# Editing an antibody Fv against TusB

Target, protein TusB from Enterobacter sp.: MLHTLSHSPWHADIEGLLRMLGDGDELLLIQDGVLAAIDGGRFIEILNNAPIKVIALKDDIDARGLAGQISTKIDVVGYTDFVKLAIKHPTQMSW

Starting Fv, with heavy (HC) and light (LC) chains each numbered sequentially: VH: QITLKESGPTLVKPTQTLTLTCTFSGFSLSTSDIFVSWIRQPPGKALEWLASIFLDKYKFYNPSLKSRLTVTKDTSKNQVVLTMTNMDPVDTATYYCAREIERDSIYWGQGTLVTVSS VL: DIQMTQSPSSLSTSVGDRVTITCRASQDIDEQLAWYQQKPGKAPKLLIYDATSLRSGVASRFSGSGSGTDFTFTISSLQPEDVATYFCQQYLYDPLTFGQGTKLEIK

Predicted complex (target, then binder):
């Protein structure tokens, strides 16, 4: 399953996201969801302790001026790789 | 109506351990994903964040004070507890607890003044 | 740690005047900034969150603007009950950090 976080982690159900994680699931951060990937923020500490691969959309990072502030443990992808993730997972959940 | 109340000693001697309790009314700590934070304010100075707790196990501490701080949650008593070791006169401050659901929904306790002196 | 530099440190002005307070972050915090009001002996009261969003129940004369490193808080027409200390807080990075405050008084 592909989980997509599009809202600020301060305004999203992070507990619900963590409960719904399954084997092979991935988390895609888009829009304000990229705020969860900030190196030195509290939400990246929460995500790093969860058994999930986390990916963030480069365009949304750049639009917010955050390019130098993203955790190096997060894969940053362009639109082409974003489309491949959407195709790879037959089911998706939005947060 | 949601309320928070800080309780604990108002006078502490240097080197002693401070234990502060934040008691919630009108809300159950077992029912939602919230941050509970401890923040202090020395007289006439800026607020300083001390610690936060999320989902019982995610604990965040101010790095400058991390070795002295412990935050825990007791859902059976509807309380969050802060312990701060090796108190010093510079730790004299008003101590607040605060509850955050989202950035637009924050509730503060009234604060408790803790004085550290011989 | 992110330093929050607030200006001015104090301000004395008249009822009905426009009040402007600035806050500068030592690095880019996007829009992750709150403005608080604190009266003597009281806990802080949240006015503005996410840099520009007015908290429900807060008077419309209060507003915020800015993103990145430079932020502005405005009272469009000062009222007697607005005498307080105002400060910003960033919440993008831990430790959460606060400005030193601006003491607002009426002439």
């Amino acid at each position: 399953m592909l989980h997509t976080l599009s809202h600020s982690p301060w305004h999203a159900d992070i507990e619900g996201l963590l409960r719904m994680l399954g084997d092979g699931d991935e988390l895609l951060l888009i829009q304000d969801g990229v705020l969860a990937a900030i190196d030195g923020g509290r939400f990246i500490e929460i995500l790093n302790n969860a058994p999930i691969k986390v990916i963030a959309l480069k365009d949304d990072i750049d639009a917010r001026g955050l390019a130098g502030q993203i955790s190096t443990k997060i894969d940053v992808v362009g639109y082409t790789d974003f489309v491949k993730l959407a195709i790879k997972h037959p089911t998706q959940m939005s947060w | 109506q949601i309320t928070l109340k800080e309780s604990g000693p108002t006078l502490v001697k240097p080197t002693q351990t401070l234990t502060l309790t934040c008691t919630f009314s009108g809300f159950s700590l077992s029912t939602s994903d919230i941050f509970v934070s401890w923040i202090r304010q020395p007289p006439g100075k800026a607020l300083e964040w001390l610690a936060s707790i999320f989902l019982d196990k995610y604990k965040f501490y101010n790095p400058s004070l991390k070795s002295r701080l412990t935050v825990t949650k007791d859902t059976s008593k509807n309380q969050v507890v802060l312990t701060m070791t090796n108190m010093d006169p510079v730790d004299t401050a008003t101590y607040y607890c605060a509850r955050e659901i989202e950035r637009d929904s924050i509730y503060w306790g009234q604060g408790t003044l803790v004085t550290v002196s011989s | 740690d992110i330093q929050m530099t607030q200006s001015p440190s104090s301000l004395s002005t008249s009822v009905g005047d426009r009040v402007t307070i600035t806050c500068r972050a030592s690095q880019d915090i996007d829009e992750q900034l709150a403005w608080y009001q604190q009266k003597p002996g009281k806990a802080p009261k949240l006015l503005i969150y996410d840099a520009t969003s007015l908290r429900s129940g807060v008077a419309s004369r209060f507003s915020g603007s800015g993103s990145g490193t430079d932020f502005t808080f405005t009272i469009s027409s000062l009222q007697p009950e607005d005498v307080a200390t105002y400060f910003c807080q960033q919440y993008l990075y831990d430790p959460l950090t606060f400005g030193q405050g601006t003491k607002l008084e009426i002439k």

All structures and outcomes were computed rather than measured, and real binding may differ.

## Design 1: HC F54W

HC F54, in CDR-H2, lay against the target's helical residues I14 and I46. The read on F54W was a probable gain in predicted affinity, and this became the reference. Tryptophan kept both contacts and reached target E15 and L18, suggesting that the larger ring covered this mostly hydrophobic patch better.

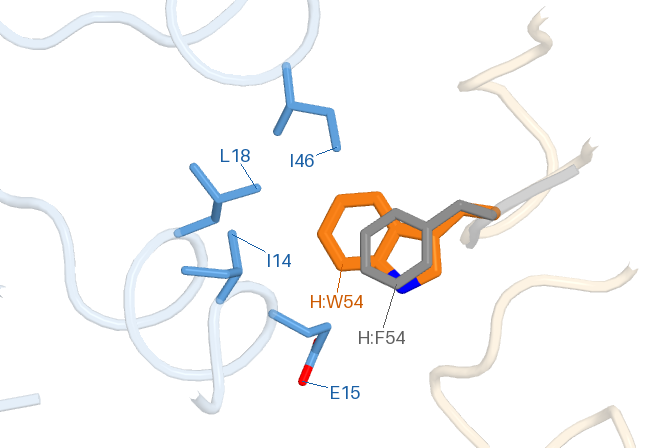
HC F54W with target I14, E15, L18 and I46 (old side chain gray, new orange, target blue). Here and below, any dashes link polar atoms that lie close in one sampled model; the text follows the consensus of the predictions, so the two can differ.

## Design 2: HC I101F and R103W

In CDR-H3, I101 grazed target W10, while R103 touched target W10 and H11. With I101F and R103W, the Fv was predicted to bind much as before, and the reference stayed. HC F101 settled against W10, but HC W103 kept only H11, so the edits may simply have traded contacts.

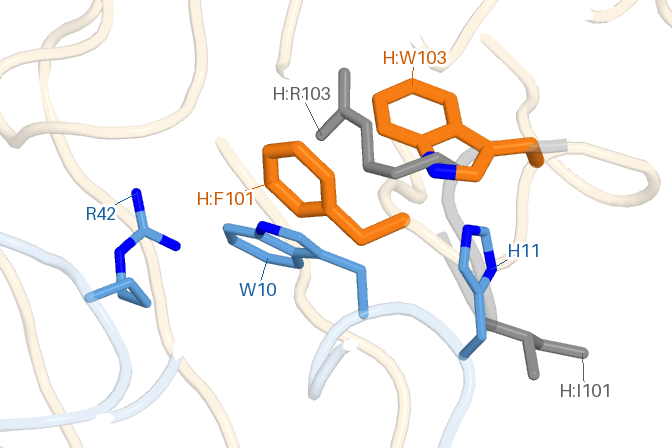
HC R103W and I101F with target W10, H11 and R42.

## Design 3: HC R103F, LC D94K

HC R103 touched target W10 and H11. LC D94, in CDR-L3, made a salt bridge to target R42 and a backbone hydrogen bond to G40. What followed from the edits was a large impairment in predicted binding, and both were dropped. No reliable pose emerged, though lysine beside R42 plausibly turned attraction into repulsion.

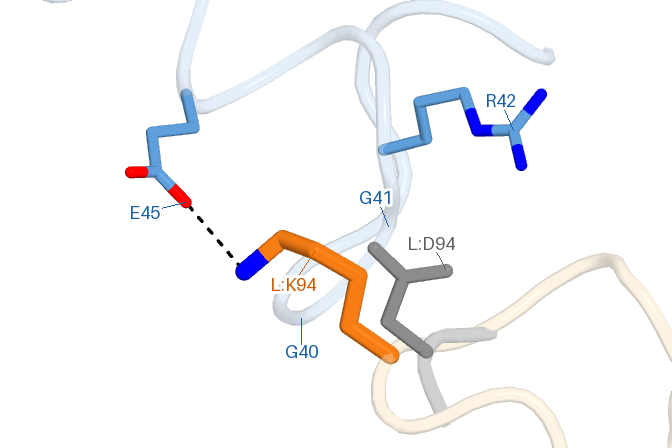
LC D94K with target G40, G41, R42 and E45.

## Design 4: HC E102R, LC D30N and R55Q

HC E102 touched target H11, LC D30 (CDR-L1) touched target L35, and LC R55 (CDR-L2) had no lasting contact. Together the edits improved predicted binding, giving a new reference. HC R102 lay against target W10 and hydrogen-bonded to the P9 and A12 backbones, while HC R103 gained a backbone bond to W10. Contacts at the edited LC positions were unchanged. Removing negative charge near target D13 may have helped, but no edit was tested alone.

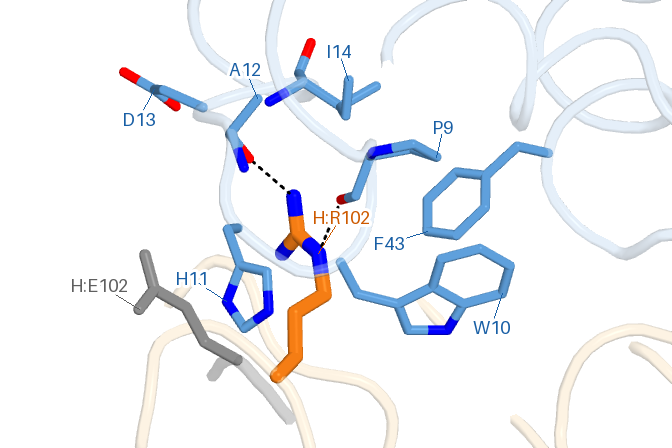
HC E102R with target P9, W10, H11, A12 and D13.

## Design 5: HC D56E, LC E31K

Neither HC D56 (CDR-H2) nor LC E31 (CDR-L1) touched the target consistently. The read on this pair was a probable loss in predicted affinity, so the reference stood. The new side chains also stayed clear, but elsewhere HC E100 lost a salt bridge to target R42 and HC F35 lost target I46. Any effect was presumably indirect.

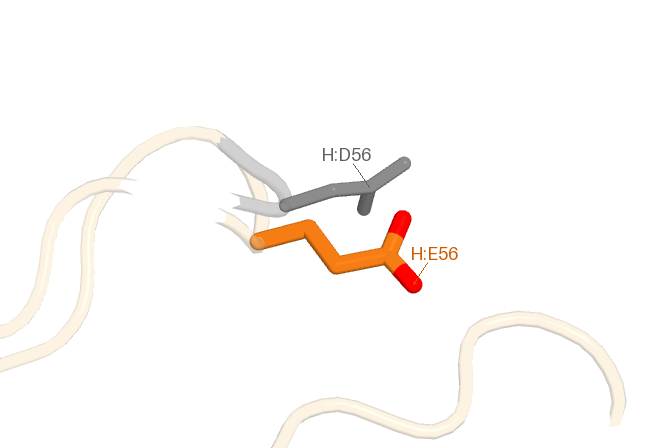
HC D56E, with no target residue close enough to draw.

## Design 6: HC I106A, LC E31K

HC I106, in CDR-H3, lacked a stable target contact, as did LC E31. With both edits, the Fv was predicted to bind more readily and became the reference. Neither new residue engaged the target, so the contacts did not explain the gain.

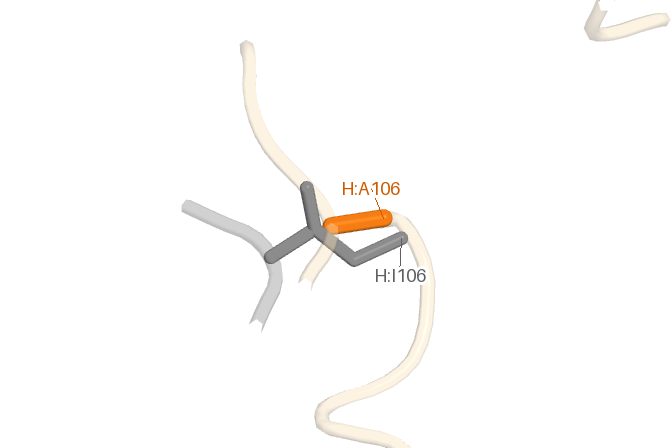
HC I106A, with no target residue close enough to draw.

## Design 7: HC W54K and R103Q

HC W54 covered target I14, E15, L18 and I46, while HC R103 touched target H11 and bonded to the W10 backbone. The edits brought a severe impairment in modelled binding and were discarded. HC Q103 still touched H11, but HC K54 only brushed E15 and I46, and HC F35 and F60 lost I46. Uncovering the hydrophobic patch was a likely cause.

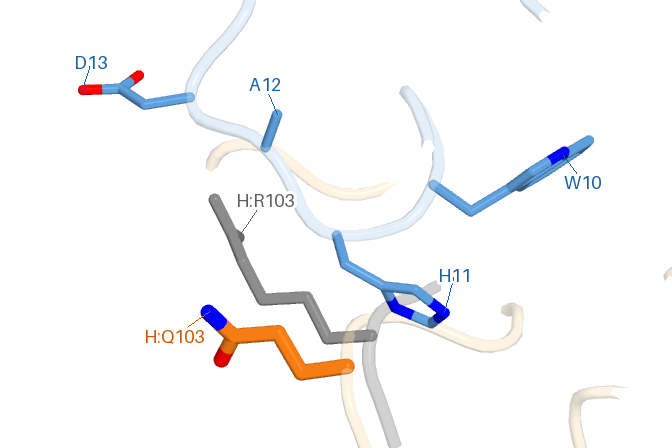
HC R103Q with target W10, H11, A12 and D13.

## Design 8: HC I101F, LC L92T

HC I101 grazed target W10, and LC L92 (CDR-L3) rested on target W10 and I38. This pair hardly moved predicted binding and was not kept. LC T92 held only I38, while HC F101 reached target H11, possibly offsetting the loss.

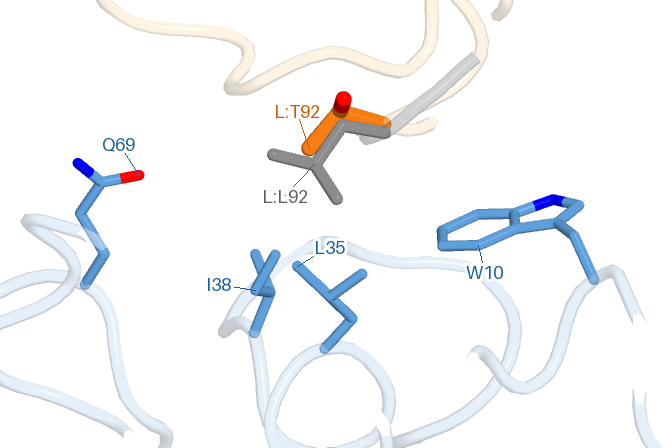
LC L92T with target W10, L35, I38 and Q69.

## Design 9: LC D94I

LC D94 paired with target R42 through its charge and with G40 through its backbone. The read on D94I was a probable loss in predicted affinity, so aspartate stayed. Isoleucine preserved the backbone bond and still leaned on R42, but could not form the salt bridge. This single edit suggested that the charge itself mattered.

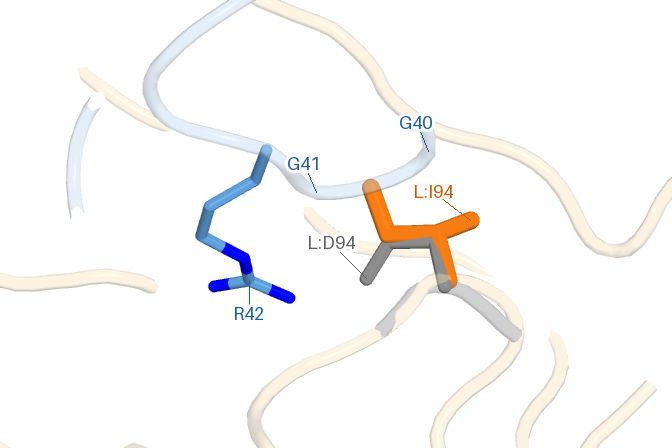
LC D94I with target G40, G41 and R42.

## Design 10: HC F60D, LC L92W

HC F60, in CDR-H2, lay against target R42 and I46, and LC L92 against target W10 and I38. The edited Fv was predicted to bind far less readily and was set aside. Its pose was too uncertain to assign contacts. Placing a charge beside I46, crowding CDR-L3, or both could have been responsible.

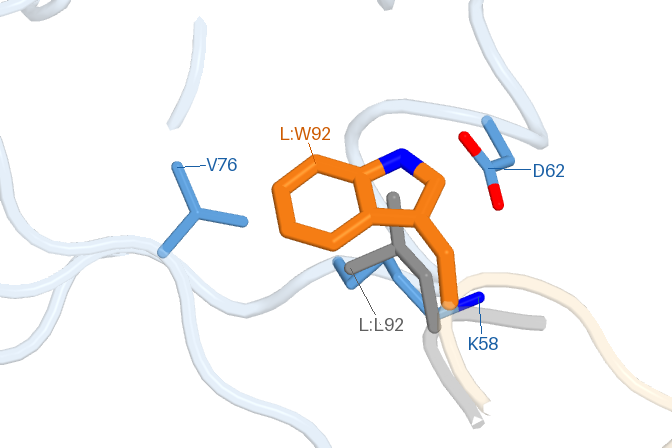
LC L92W, with the old binder laid onto the new pose, and target K58, D62 and V76.

## Design 11: HC R102G

HC R102 touched target W10 and hydrogen-bonded to the A12 backbone. What followed from R102G was essentially no net effect on predicted binding, and the reference remained. Glycine made a backbone hydrogen bond to target H11 instead. Arginine thus seemed dispensable, so design 4 may have owed more to losing glutamate or to its LC edits.

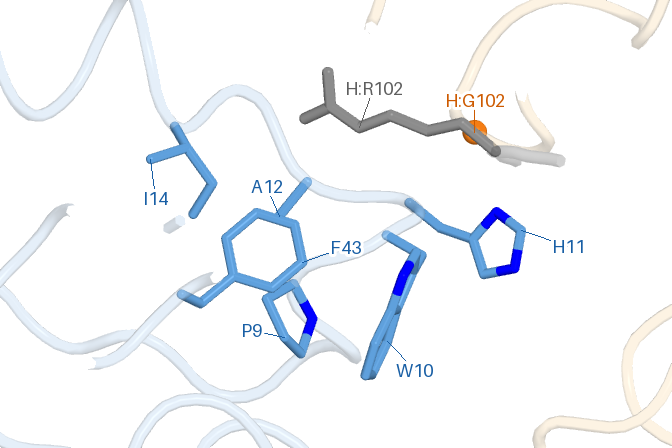
HC R102G with target P9, W10, H11 and A12.

## Design 12: HC D33N, W54F and R102F

HC D33, in CDR-H1, sat near the like charges of target D13 and E15. HC W54 covered the hydrophobic patch, and HC R102 met target W10 and A12. The combination left predicted binding about level and was not adopted. HC N33 hydrogen-bonded to D13 and the I14 and E15 backbones, and HC F102 touched target W10, H11 and A12. HC F54 kept only target I46, which may have cancelled those gains.

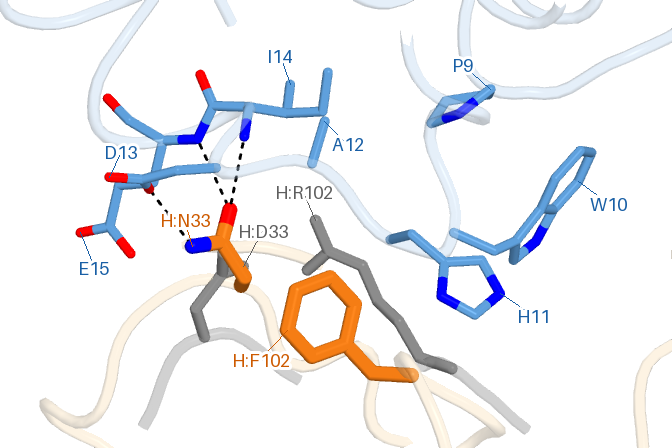
HC R102F and D33N with target residues P9 through E15.

## Design 13: LC D28M and D50T

LC D28 (CDR-L1) hydrogen-bonded through its backbone to target Q69, and LC D50 (CDR-L2) bonded to target H11. The read was probably no real difference in predicted affinity, and the reference held. Methionine kept the backbone bond, while threonine only skimmed H11. A new bond from the HC R103 backbone to H11 may have compensated.

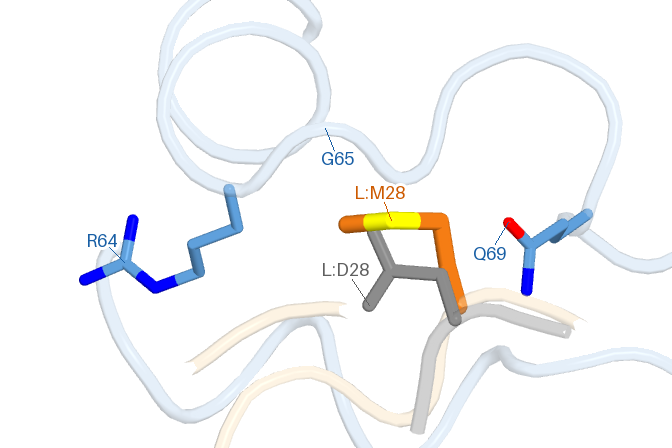
LC D28M with target R64, G65 and Q69.

## Design 14: HC F35W, F60E and R102W

HC F35 (CDR-H1) touched target R42, F43 and I46, HC F60 shared R42 and I46, and HC R102 met target W10 and A12. With these edits the Fv was expected to bind less readily, and none was kept. HC W102 spread across W10, H11 and A12, but HC W35 lost F43 and HC E60 merely grazed target E45. Poorer packing on that helix was a likely cost.

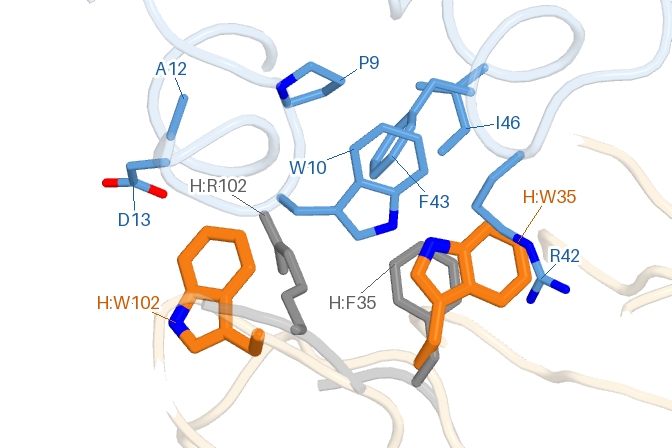
HC R102W and F35W with target W10, A12, R42, F43 and I46.

## Design 15: HC R103S

HC R103 touched target H11 and made a backbone-to-backbone hydrogen bond with W10. R103S had little net effect on modelled binding, leaving the reference in place. Serine retained that bond and added another to the W10 backbone, suggesting that a long, charged side chain was unnecessary.

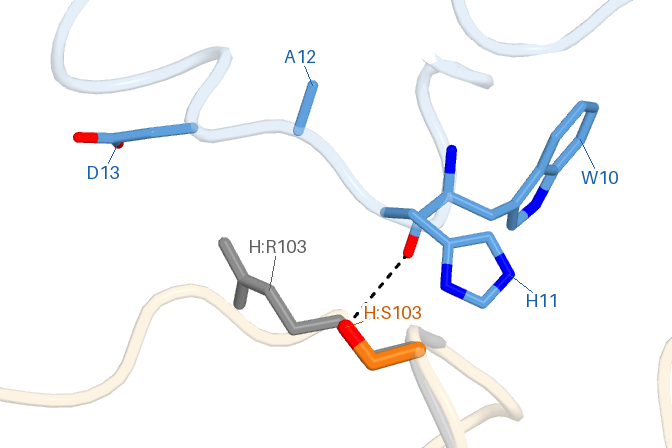
HC R103S with target W10, H11, A12 and D13.

## Design 16: HC F60L and R102N, LC L96E

HC F60 rested on target R42 and I46, HC R102 met target W10 and A12, and LC L96 (CDR-L3) grazed R42. These edits sharply impaired predicted binding and were dropped. LC E96 gained a salt bridge to R42, but HC L60 and F35 lost I46, and HC N102 scarcely reached the target. The new charge pair apparently could not make up for lost packing, though the edits were not separated.

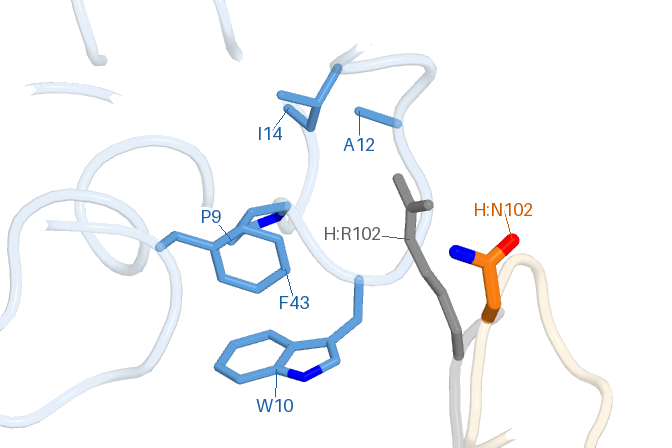
HC R102N with target P9, W10, A12, I14 and F43.

## HC F54W, E102R and I106A with LC D30N, E31K and R55Q

Design 6, carrying these edits, was the best overall. It had a confidently modelled interface and was predicted to bind far better than the starting Fv.

Final sequences: VH: QITLKESGPTLVKPTQTLTLTCTFSGFSLSTSDIFVSWIRQPPGKALEWLASIWLDKYKFYNPSLKSRLTVTKDTSKNQVVLTMTNMDPVDTATYYCAREIRRDSAYWGQGTLVTVSS VL: DIQMTQSPSSLSTSVGDRVTITCRASQDINKQLAWYQQKPGKAPKLLIYDATSLQSGVASRFSGSGSGTDFTFTISSLQPEDVATYFCQQYLYDPLTFGQGTKLEIK

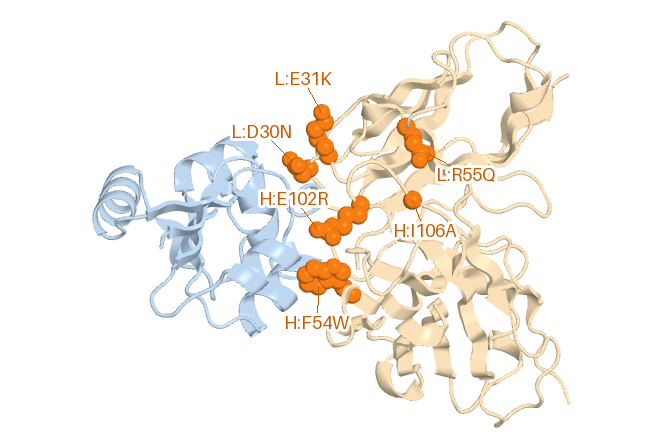
The final complex, with TusB pale blue, the Fv pale orange and side chains that differ from the start as orange spheres.

The predictions favored aromatic cover over the target's helices: tryptophan at HC 54 across I14, L18 and I46, and phenylalanines at HC 35 and 60 around target R42 and I46. Every design replacing HC F60 fared worse, though always alongside other edits. They also favored aspartate at LC 94, paired with target R42.

The target's W10–A12 loop was met by CDR-H3, with LC Y91 and L92 also against W10. HC 102 and 103 tolerated small side chains that left backbone hydrogen bonds to do the work, and designs adding aromatics there showed no gain. The predictions argued against putting charges at HC 54 or 60, removing the acid at LC 94, and giving up packing on target I46 for a new salt bridge.